The site on this bacterial ester cyclase posed a mixed chemical problem. Aromatic and aliphatic side chains lay among charged groups and glycine-containing loops, and a binder covering such a surface has to make up for the water it strips from polar atoms.

Target sequence: MTRDRLAERYRAYIDCLNRQDWARLGDFVHDRVRYNDVQIGLDGYLRMLEGDFLAIPDLRFEIERLLVDPPGVACRLHFDCTPSGRLFGIPVNGQRVRFAENVFYEFEDERIAGVWSVIDKAAVAAQVQVAPPSS

Starting minibinder, 70 residues: MSDEELSEAFSELMEYMAENPPEIFLDLFAKFQRENGMFMFSDLETLRKFFAFLEENPEVAELLRKVLER

The two are predicted to dock like this:
Amino acid sequence: MTRDRLAERYRAYIDCLNRQDWARLGDFVHDRVRYNDVQIGLDGYLRMLEGDFLAIPDLRFEIERLLVDPPGVACRLHFDCTPSGRLFGIPVNGQRVRFAENVFYEFEDERIAGVWSVIDKAAVAAQVQVAPPSS
Amino acid sequence: MSDEELSEAFSELMEYMAENPPEIFLDLFAKFQRENGMFMFSDLETLRKFFAFLEENPEVAELLRKVLER
């Protein structure tokens, strides 16, 4: 797969996520996908994403930086969203937050087979003022 | 549990969950995900918390042992 074709495929994958087109997710994600060295499989991947969109109705994946070197993709994703409750265990409580994810992908047969993700959880914590516990 | 054992255990659990998972597993999975947010399996520490959370329910803990033992 050429660099340009892989970049186009990755952007199509992100579009699929933003449309919540779960019926087509398997076109982009390998059945045995590994996420941070854990084989969560396509179904685990789907359940994770469905849950995220339910918890964050305005969730949107925005590509900020994209580097492609087949079969690999490196991406910096930007999020600007309003989680209804907790995010990464932090009580966001409907506050709008902005944070990034830096992620590496490895493709097999035009499908994502490996994902290595680091999310800037500290950025979320810094934006959220946690109310003191009541005594 | 070692990092490798934890990763394998989660993989086996997700394969079990892919078919007809019991409602109690779905409820606990959704509860944990809501409390920990998107991409909740992004690191092994969160995964350890998930298994500890499941083991707090004796019925689920027993089922988990059966799934992982074969």

Every structure and binding outcome here was computed, and none was measured. A script made each mutant from the working design, meaning the best one so far. That was initially the starting binder, which had no reliably predicted position on the target.

## Mutant 1

In this binder, Ser7 to Thr with Leu47 to Arg reduced predicted binding. The mutations lay in the first and third helices. Neither version docked convincingly, so no contacts could explain the loss, and both mutations were dropped.

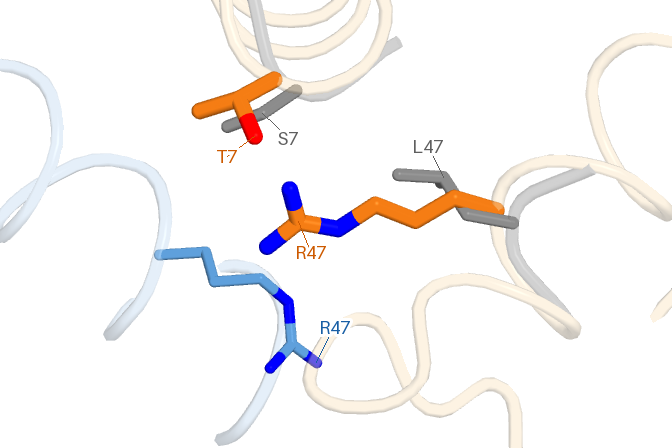
Ser7 to Thr and Leu47 to Arg with target Arg47, the old binder overlaid on the new pose (old side chains gray, new ones orange, target residues blue). Here and below, any dashes link polar atoms that lie close in one sampled model; the text goes by what most predictions agree on, which may be fewer bonds.

## Mutant 2

The likely effect of Ser11 to Glu and Gln33 to Glu was weaker modelled binding. The first and second helices each gained a negative charge, but placement stayed uncertain and the cause unclear. The starting design remained.

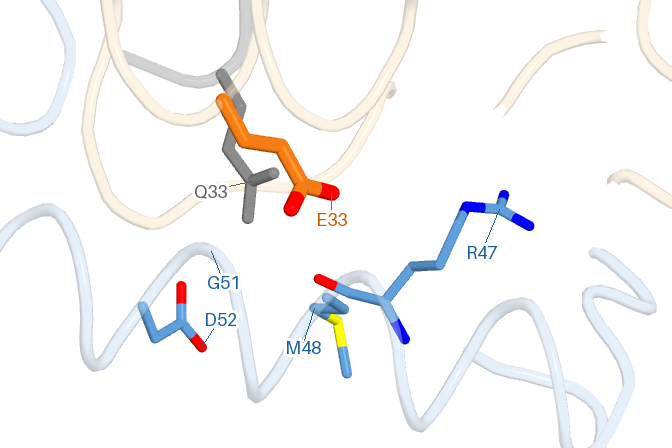
Gln33 to Glu with target Arg47, Met48, Gly51 and Asp52.

## Mutant 3

Given Met38 to Gly and Phe41 to Gln, the model expected diminished binding, and the pair was discarded. Removing two hydrophobic side chains from the loop after the second helix may have cost useful surface, though there was no dependable structure to check.

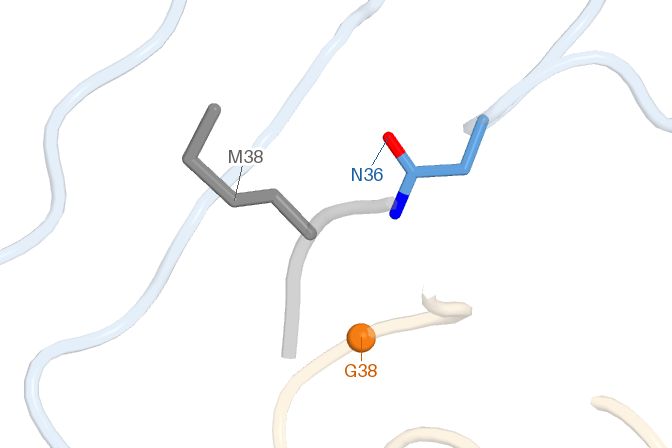
Met38 to Gly with target Asn36, the old binder overlaid on the new pose.

## Mutant 4

For Phe10 to Ile with Ala18 to Asn, predicted binding showed a gain over the working design. The binder now had a defined position. Along its first helix, Ile10 rested against target Val38, while Asn18 hydrogen-bonded to the backbone of target Ile40 and lay against target Asp43.

A branched aliphatic group suits a valine neighbour, and an amide offers a hydrogen bond that alanine's methyl cannot. Either could have been responsible, and both were carried forward.

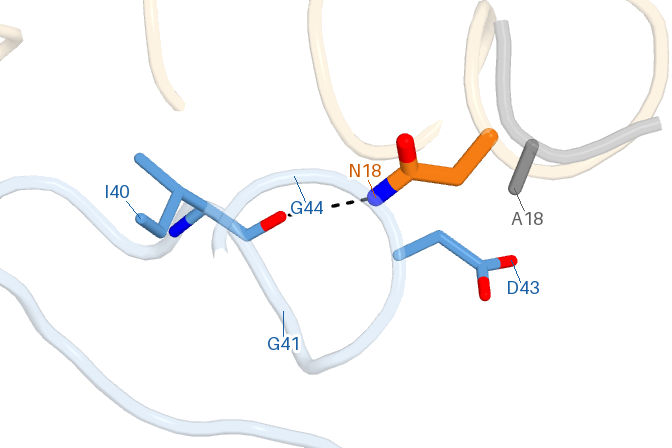
Ala18 to Asn with target Ile40, Gly41, Asp43 and Gly44.

## Mutant 5

Ser11 to His reduced predicted binding. Serine had sat against target Gln39 and hydrogen-bonded to its backbone, whereas the mutant could not be placed reliably. A ring probably could not fit where the small hydroxyl reached the main chain, and Ser11 stayed.

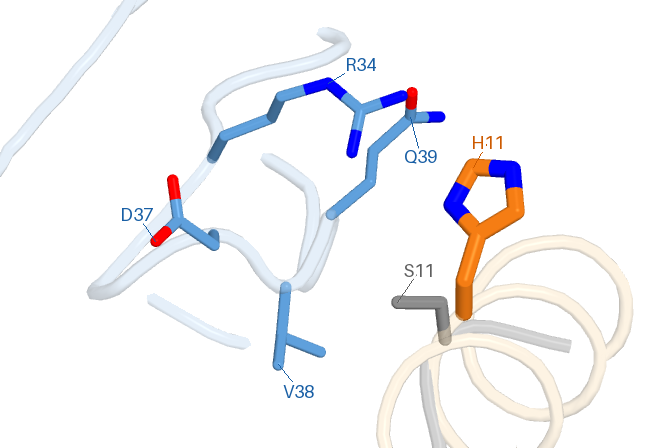
Ser11 to His with target Arg34, Asp37, Val38 and Gln39.

## Mutant 6

The computed effect of Leu26 to Glu and Gln33 to Ala was much weaker binding. On the second helix, Leu26 had leaned on target Arg47 and Gln33 on target Gly51. The mutant lost its defined position and was discarded, with no way to apportion the loss between the mutations.

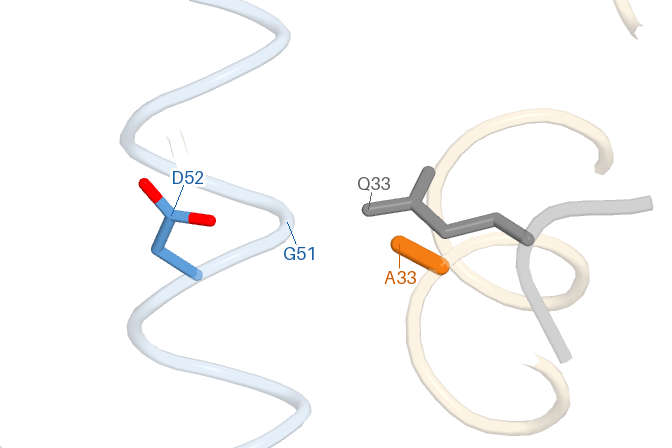
Gln33 to Ala with target Gly51 and Asp52.

## Mutant 7

Given Glu35 to Ile and Gly37 to Ile, the model expected greatly diminished binding. Both original residues had grazed target Arg86, and Gly37 also target Leu87, but the mutant had no settled placement. Isoleucine may have crowded this edge or blocked a turn that glycine allowed. Neither mutation was kept.

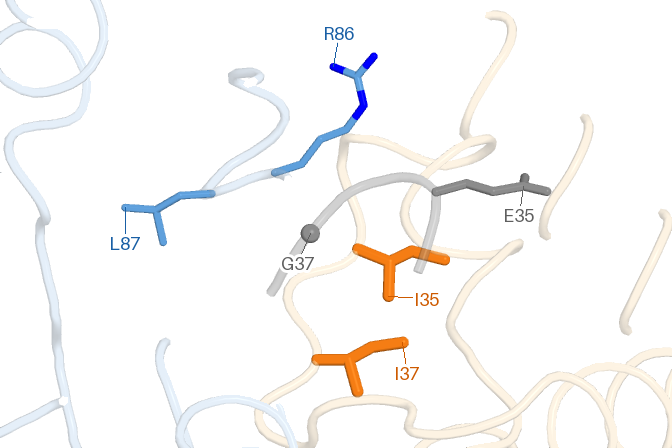
Glu35 to Ile and Gly37 to Ile, overlaid on the earlier pose, with target Arg86 and Leu87.

## Mutant 8

For Ser11 to Tyr with Asn18 to Ala, the predicted result was a large loss of binding. The pair removed the side chains that hydrogen-bonded to the target backbone at Gln39 and Ile40, which plausibly explained why docking became uncertain. The working design was unchanged.

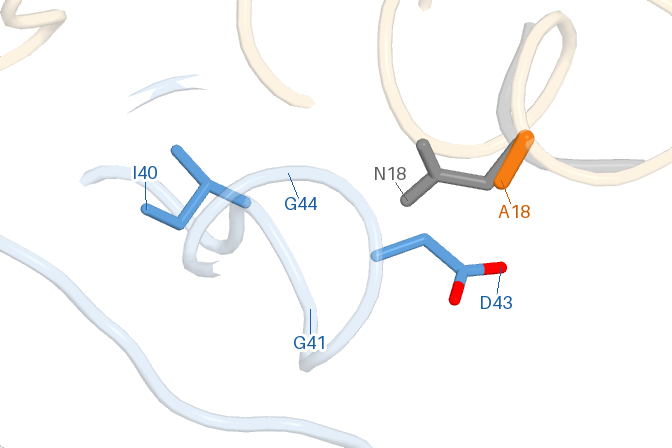
Asn18 to Ala, overlaid on the earlier pose, with target Ile40, Gly41, Asp43 and Gly44.

## Mutant 9

In this binder, Ser7 to Lys with Glu69 to Ala boosted predicted binding. Ser7 had only brushed target Asp37 and Val38, while the longer, positive lysine formed a salt bridge with the first and packed against the second. Elsewhere, binder Gln33 gained a hydrogen bond to the backbone of target Arg47, and binder Glu45 a salt bridge with target Lys121.

Position 69 made no lasting contact in either form, so lysine was the likelier contributor, though it was not tested alone. Both mutations were kept.

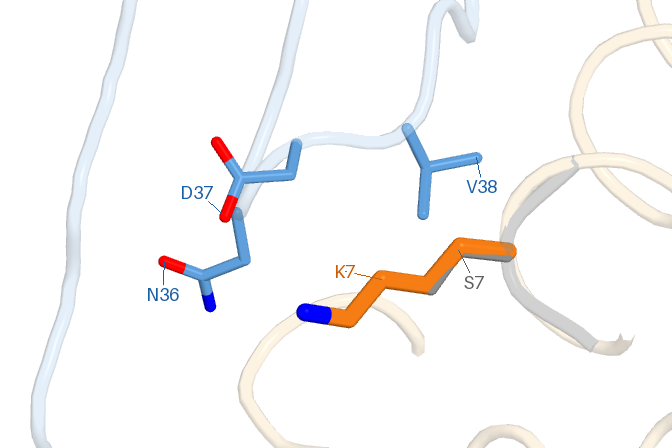
Ser7 to Lys with target Asn36, Asp37 and Val38.

## Mutant 10

The expected effect of Asn36 to Tyr and Phe41 to Ser was far weaker binding. Binder Asn36 had shared a main-chain hydrogen bond with target Phe88. Binder Phe41 had nestled against target Tyr35, Ile40 and Met48, with its backbone bonded to target Asn36. Losing that ring could explain why the mutant no longer docked reliably, but the pair did not separate the causes. Both were dropped.

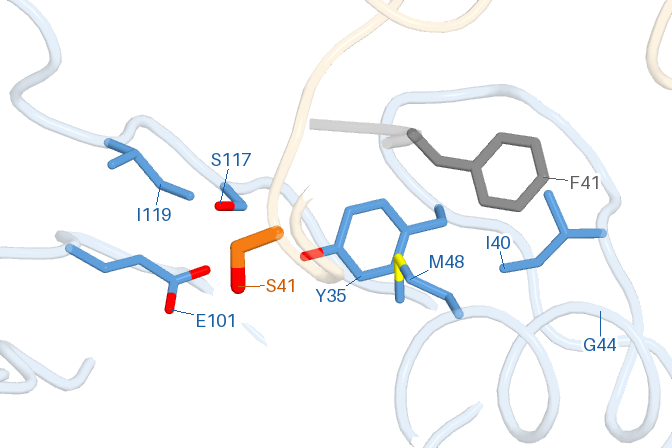
Phe41 to Ser, overlaid on the earlier pose, with target residues including Tyr35, Ile40 and Met48.

## Mutant 11

Given Asn18 to Gly and Leu47 to Phe, the model expected diminished binding. Gly18 lacked the hydrogen bond to target Ile40 and scarcely reached target Asp43, while Phe47 gave up leucine's faint contact with target Val38. The bridge from binder Glu45 to target Lys121 also went. Glycine may additionally have loosened the helix. Neither mutation was retained.

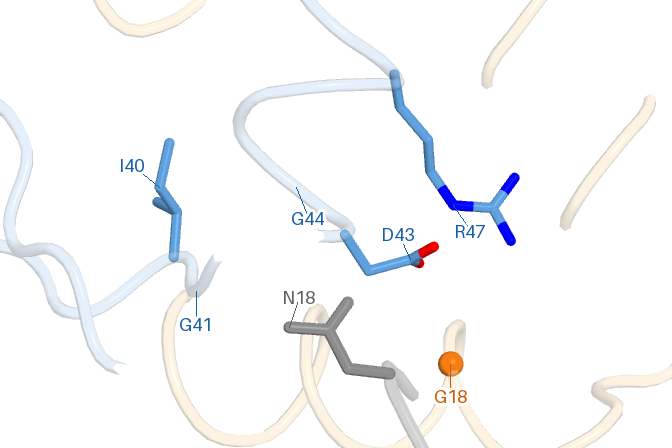
Asn18 to Gly with target Ile40, Gly41, Asp43, Gly44 and Arg47.

## Mutant 12

Leu26 to Glu on its own boosted predicted binding and was kept. Leucine had simply rested against target Arg47, whereas glutamate formed a salt bridge with it, and the backbone of binder Met17 gained a hydrogen bond to the same arginine. These apparently outweighed the loss of the bridge from binder Glu45 to target Lys121.

The same mutation had been part of the large loss in mutant 6, so its effect seemed to depend on the rest of the sequence.

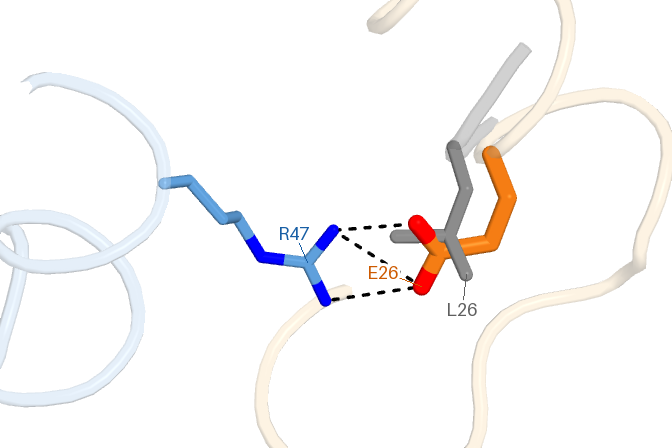
Leu26 to Glu with target Arg47.

## Mutant 13

The likely effect of Gln33 to Ala and Met38 to Gly was stronger modelled binding. Ala33 still sat against target Gly51 but lacked glutamine's hydrogen bonds to the target backbone at Arg47 and Met48. Met38 had packed against target Ile56, Leu87 and Phe99, while Gly38 only skimmed the surface. The bond from binder Met17 to target Arg47 disappeared too.

These lost contacts did not explain the gain, although smaller residues may have let the loop settle better. Both mutations, each previously part of a losing pair, were carried forward.

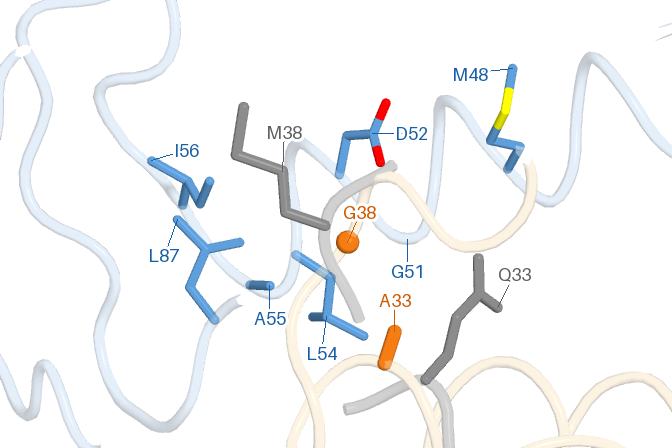
Met38 to Gly and Gln33 to Ala with target residues including Met48, Gly51, Ile56 and Leu87.

## Mutant 14

For Asn36 to Tyr alone, predicted binding fell below that of the working design. Light contacts with target Arg86, Leu87 and Phe88 gave way to a main-chain hydrogen bond with target Gly89, and binder Ser42 and Thr46 gained hydrogen bonds too. However, binder Gly37 lost its backbone bond to target Arg86, and binder Phe39 exchanged contact with target Phe79 and Phe99 for target Asp52. The new polar contacts probably did not repay the lost aromatic packing, and asparagine stayed.

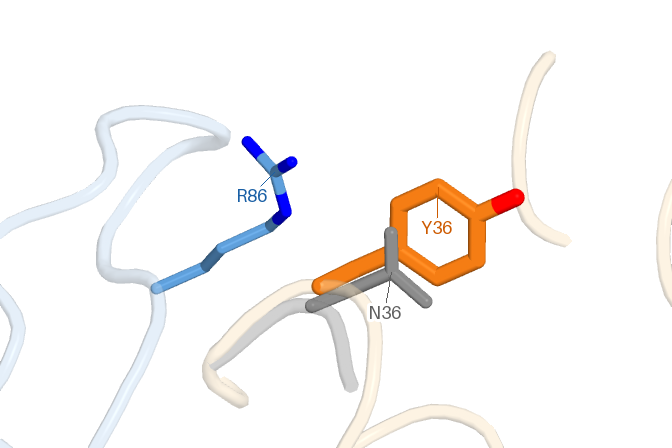
Asn36 to Tyr with target Arg86.

## Mutant 15

Given Ala30 to Lys and Asn57 to Asp, the model expected essentially unaltered binding. Lys30 lay more fully against target Leu54 than alanine had, and binder Asn18 gained a hydrogen bond to target Arg47. Loop position 57 had no steady contact either way. The added contacts brought no clear benefit, and the pair was not kept.

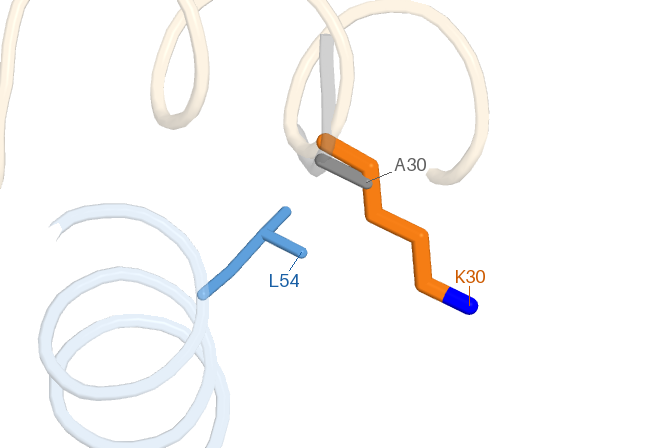
Ala30 to Lys with target Leu54.

## Mutant 16

For Met40 to Phe with Phe41 to Ser, the predicted result was a large loss of binding. Met40 had hardly touched target Met48, whereas Phe40 entered the hydrophobic pocket of target Ile56, Leu59, Phe79, Phe88, Phe99 and Ile119. Binder Phe39 meanwhile lost contact with target Ile56, Phe79 and Phe88. Ser41 preserved the backbone bond to target Asn36 but none of the ring's packing.

One phenylalanine seemed merely to displace another while the neighbouring patch lost its aromatic partner. The pair was discarded.

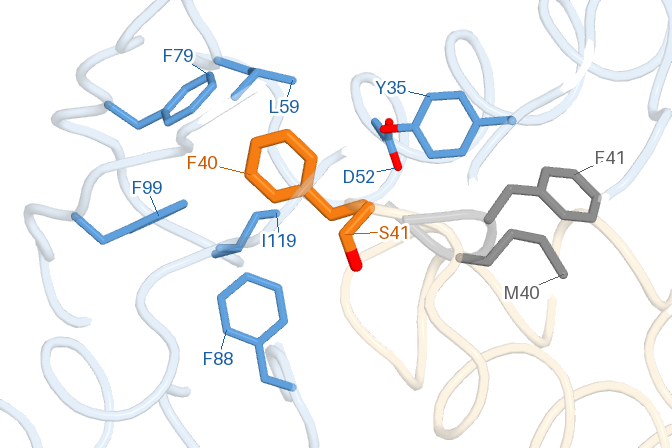
Met40 to Phe and Phe41 to Ser with target residues including Tyr35, Phe79, Phe88 and Phe99, the old binder overlaid on the new pose.

## Mutant 17

In the updated binder, Asn36 to Tyr with Phe41 to Ser sharply reduced predicted binding. Tyr36 lay against target Phe88 and Gly89, but Ser41 only grazed target Tyr35. The binder shifted, gaining a salt bridge from its Glu35 to target Arg86 while its Gly37 lost the bond to that arginine and its Phe39 left target Ile56 and Phe79.

The loss exceeded that of Tyr36 alone in mutant 14, pointing to the Phe41 ring as an anchor. Neither mutation was kept.

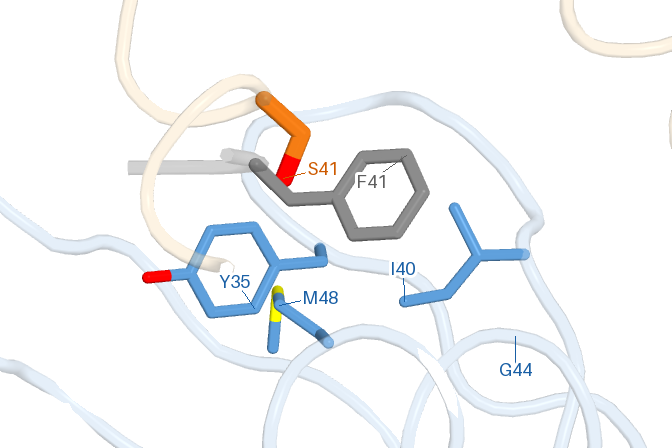
Phe41 to Ser with target Tyr35, Ile40, Gly44 and Met48.

## The final design

The best design was mutant 13, with a confidently modelled interface and far better predicted binding than the start. It carried Ser7 to Lys, Phe10 to Ile, Ala18 to Asn, Leu26 to Glu, Gln33 to Ala, Met38 to Gly and Glu69 to Ala.

Final sequence: MSDEELKEAISELMEYMNENPPEIFEDLFAKFARENGGFMFSDLETLRKFFAFLEENPEVAELLRKVLAR

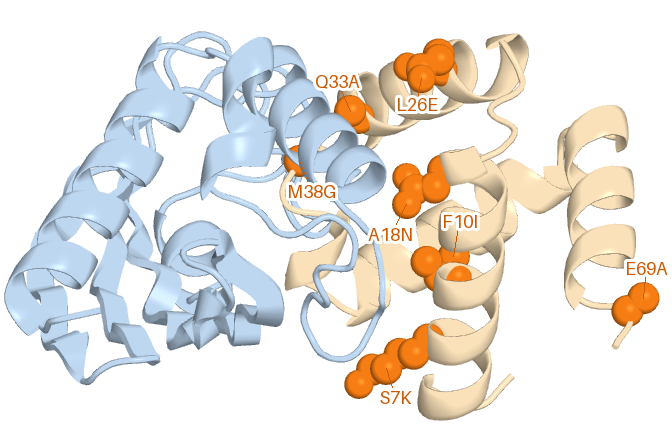
The final complex, with the target pale blue, the binder pale orange and side chains that differ from the start as orange spheres.

The predictions favored a binder loop carrying two aromatic anchors: Phe39 in the pocket around target Phe79, Phe88 and Phe99, and Phe41 against target Tyr35, Ile40 and Met48. Polar contacts flanked them, from binder Gly37 to the backbone of target Arg86, binder Ser42 to target Tyr35 and Ser117, and binder Asp43 to target Lys121.

On the first helix, they favored Lys7 and aliphatic Ile10 against target Val38, a small hydroxyl at position 11 for the backbone of target Gln39, Met14 on target Ile40 and Asn18 beside target Asp43. The earlier Lys7 salt bridge and Asn18 hydrogen bond were not seen in the final model. On the second helix, they favored an acid at position 26 for target Arg47, supported by binder Phe25 and Phe29. Small residues at binder positions 33 and 38 helped as a pair.

The changes to avoid, by these predictions, were bulk at binder position 11, tyrosine at 36, paired isoleucines at 35 and 37, removal of the Phe41 ring, and new contacts gained by pulling Phe39 away from its pocket.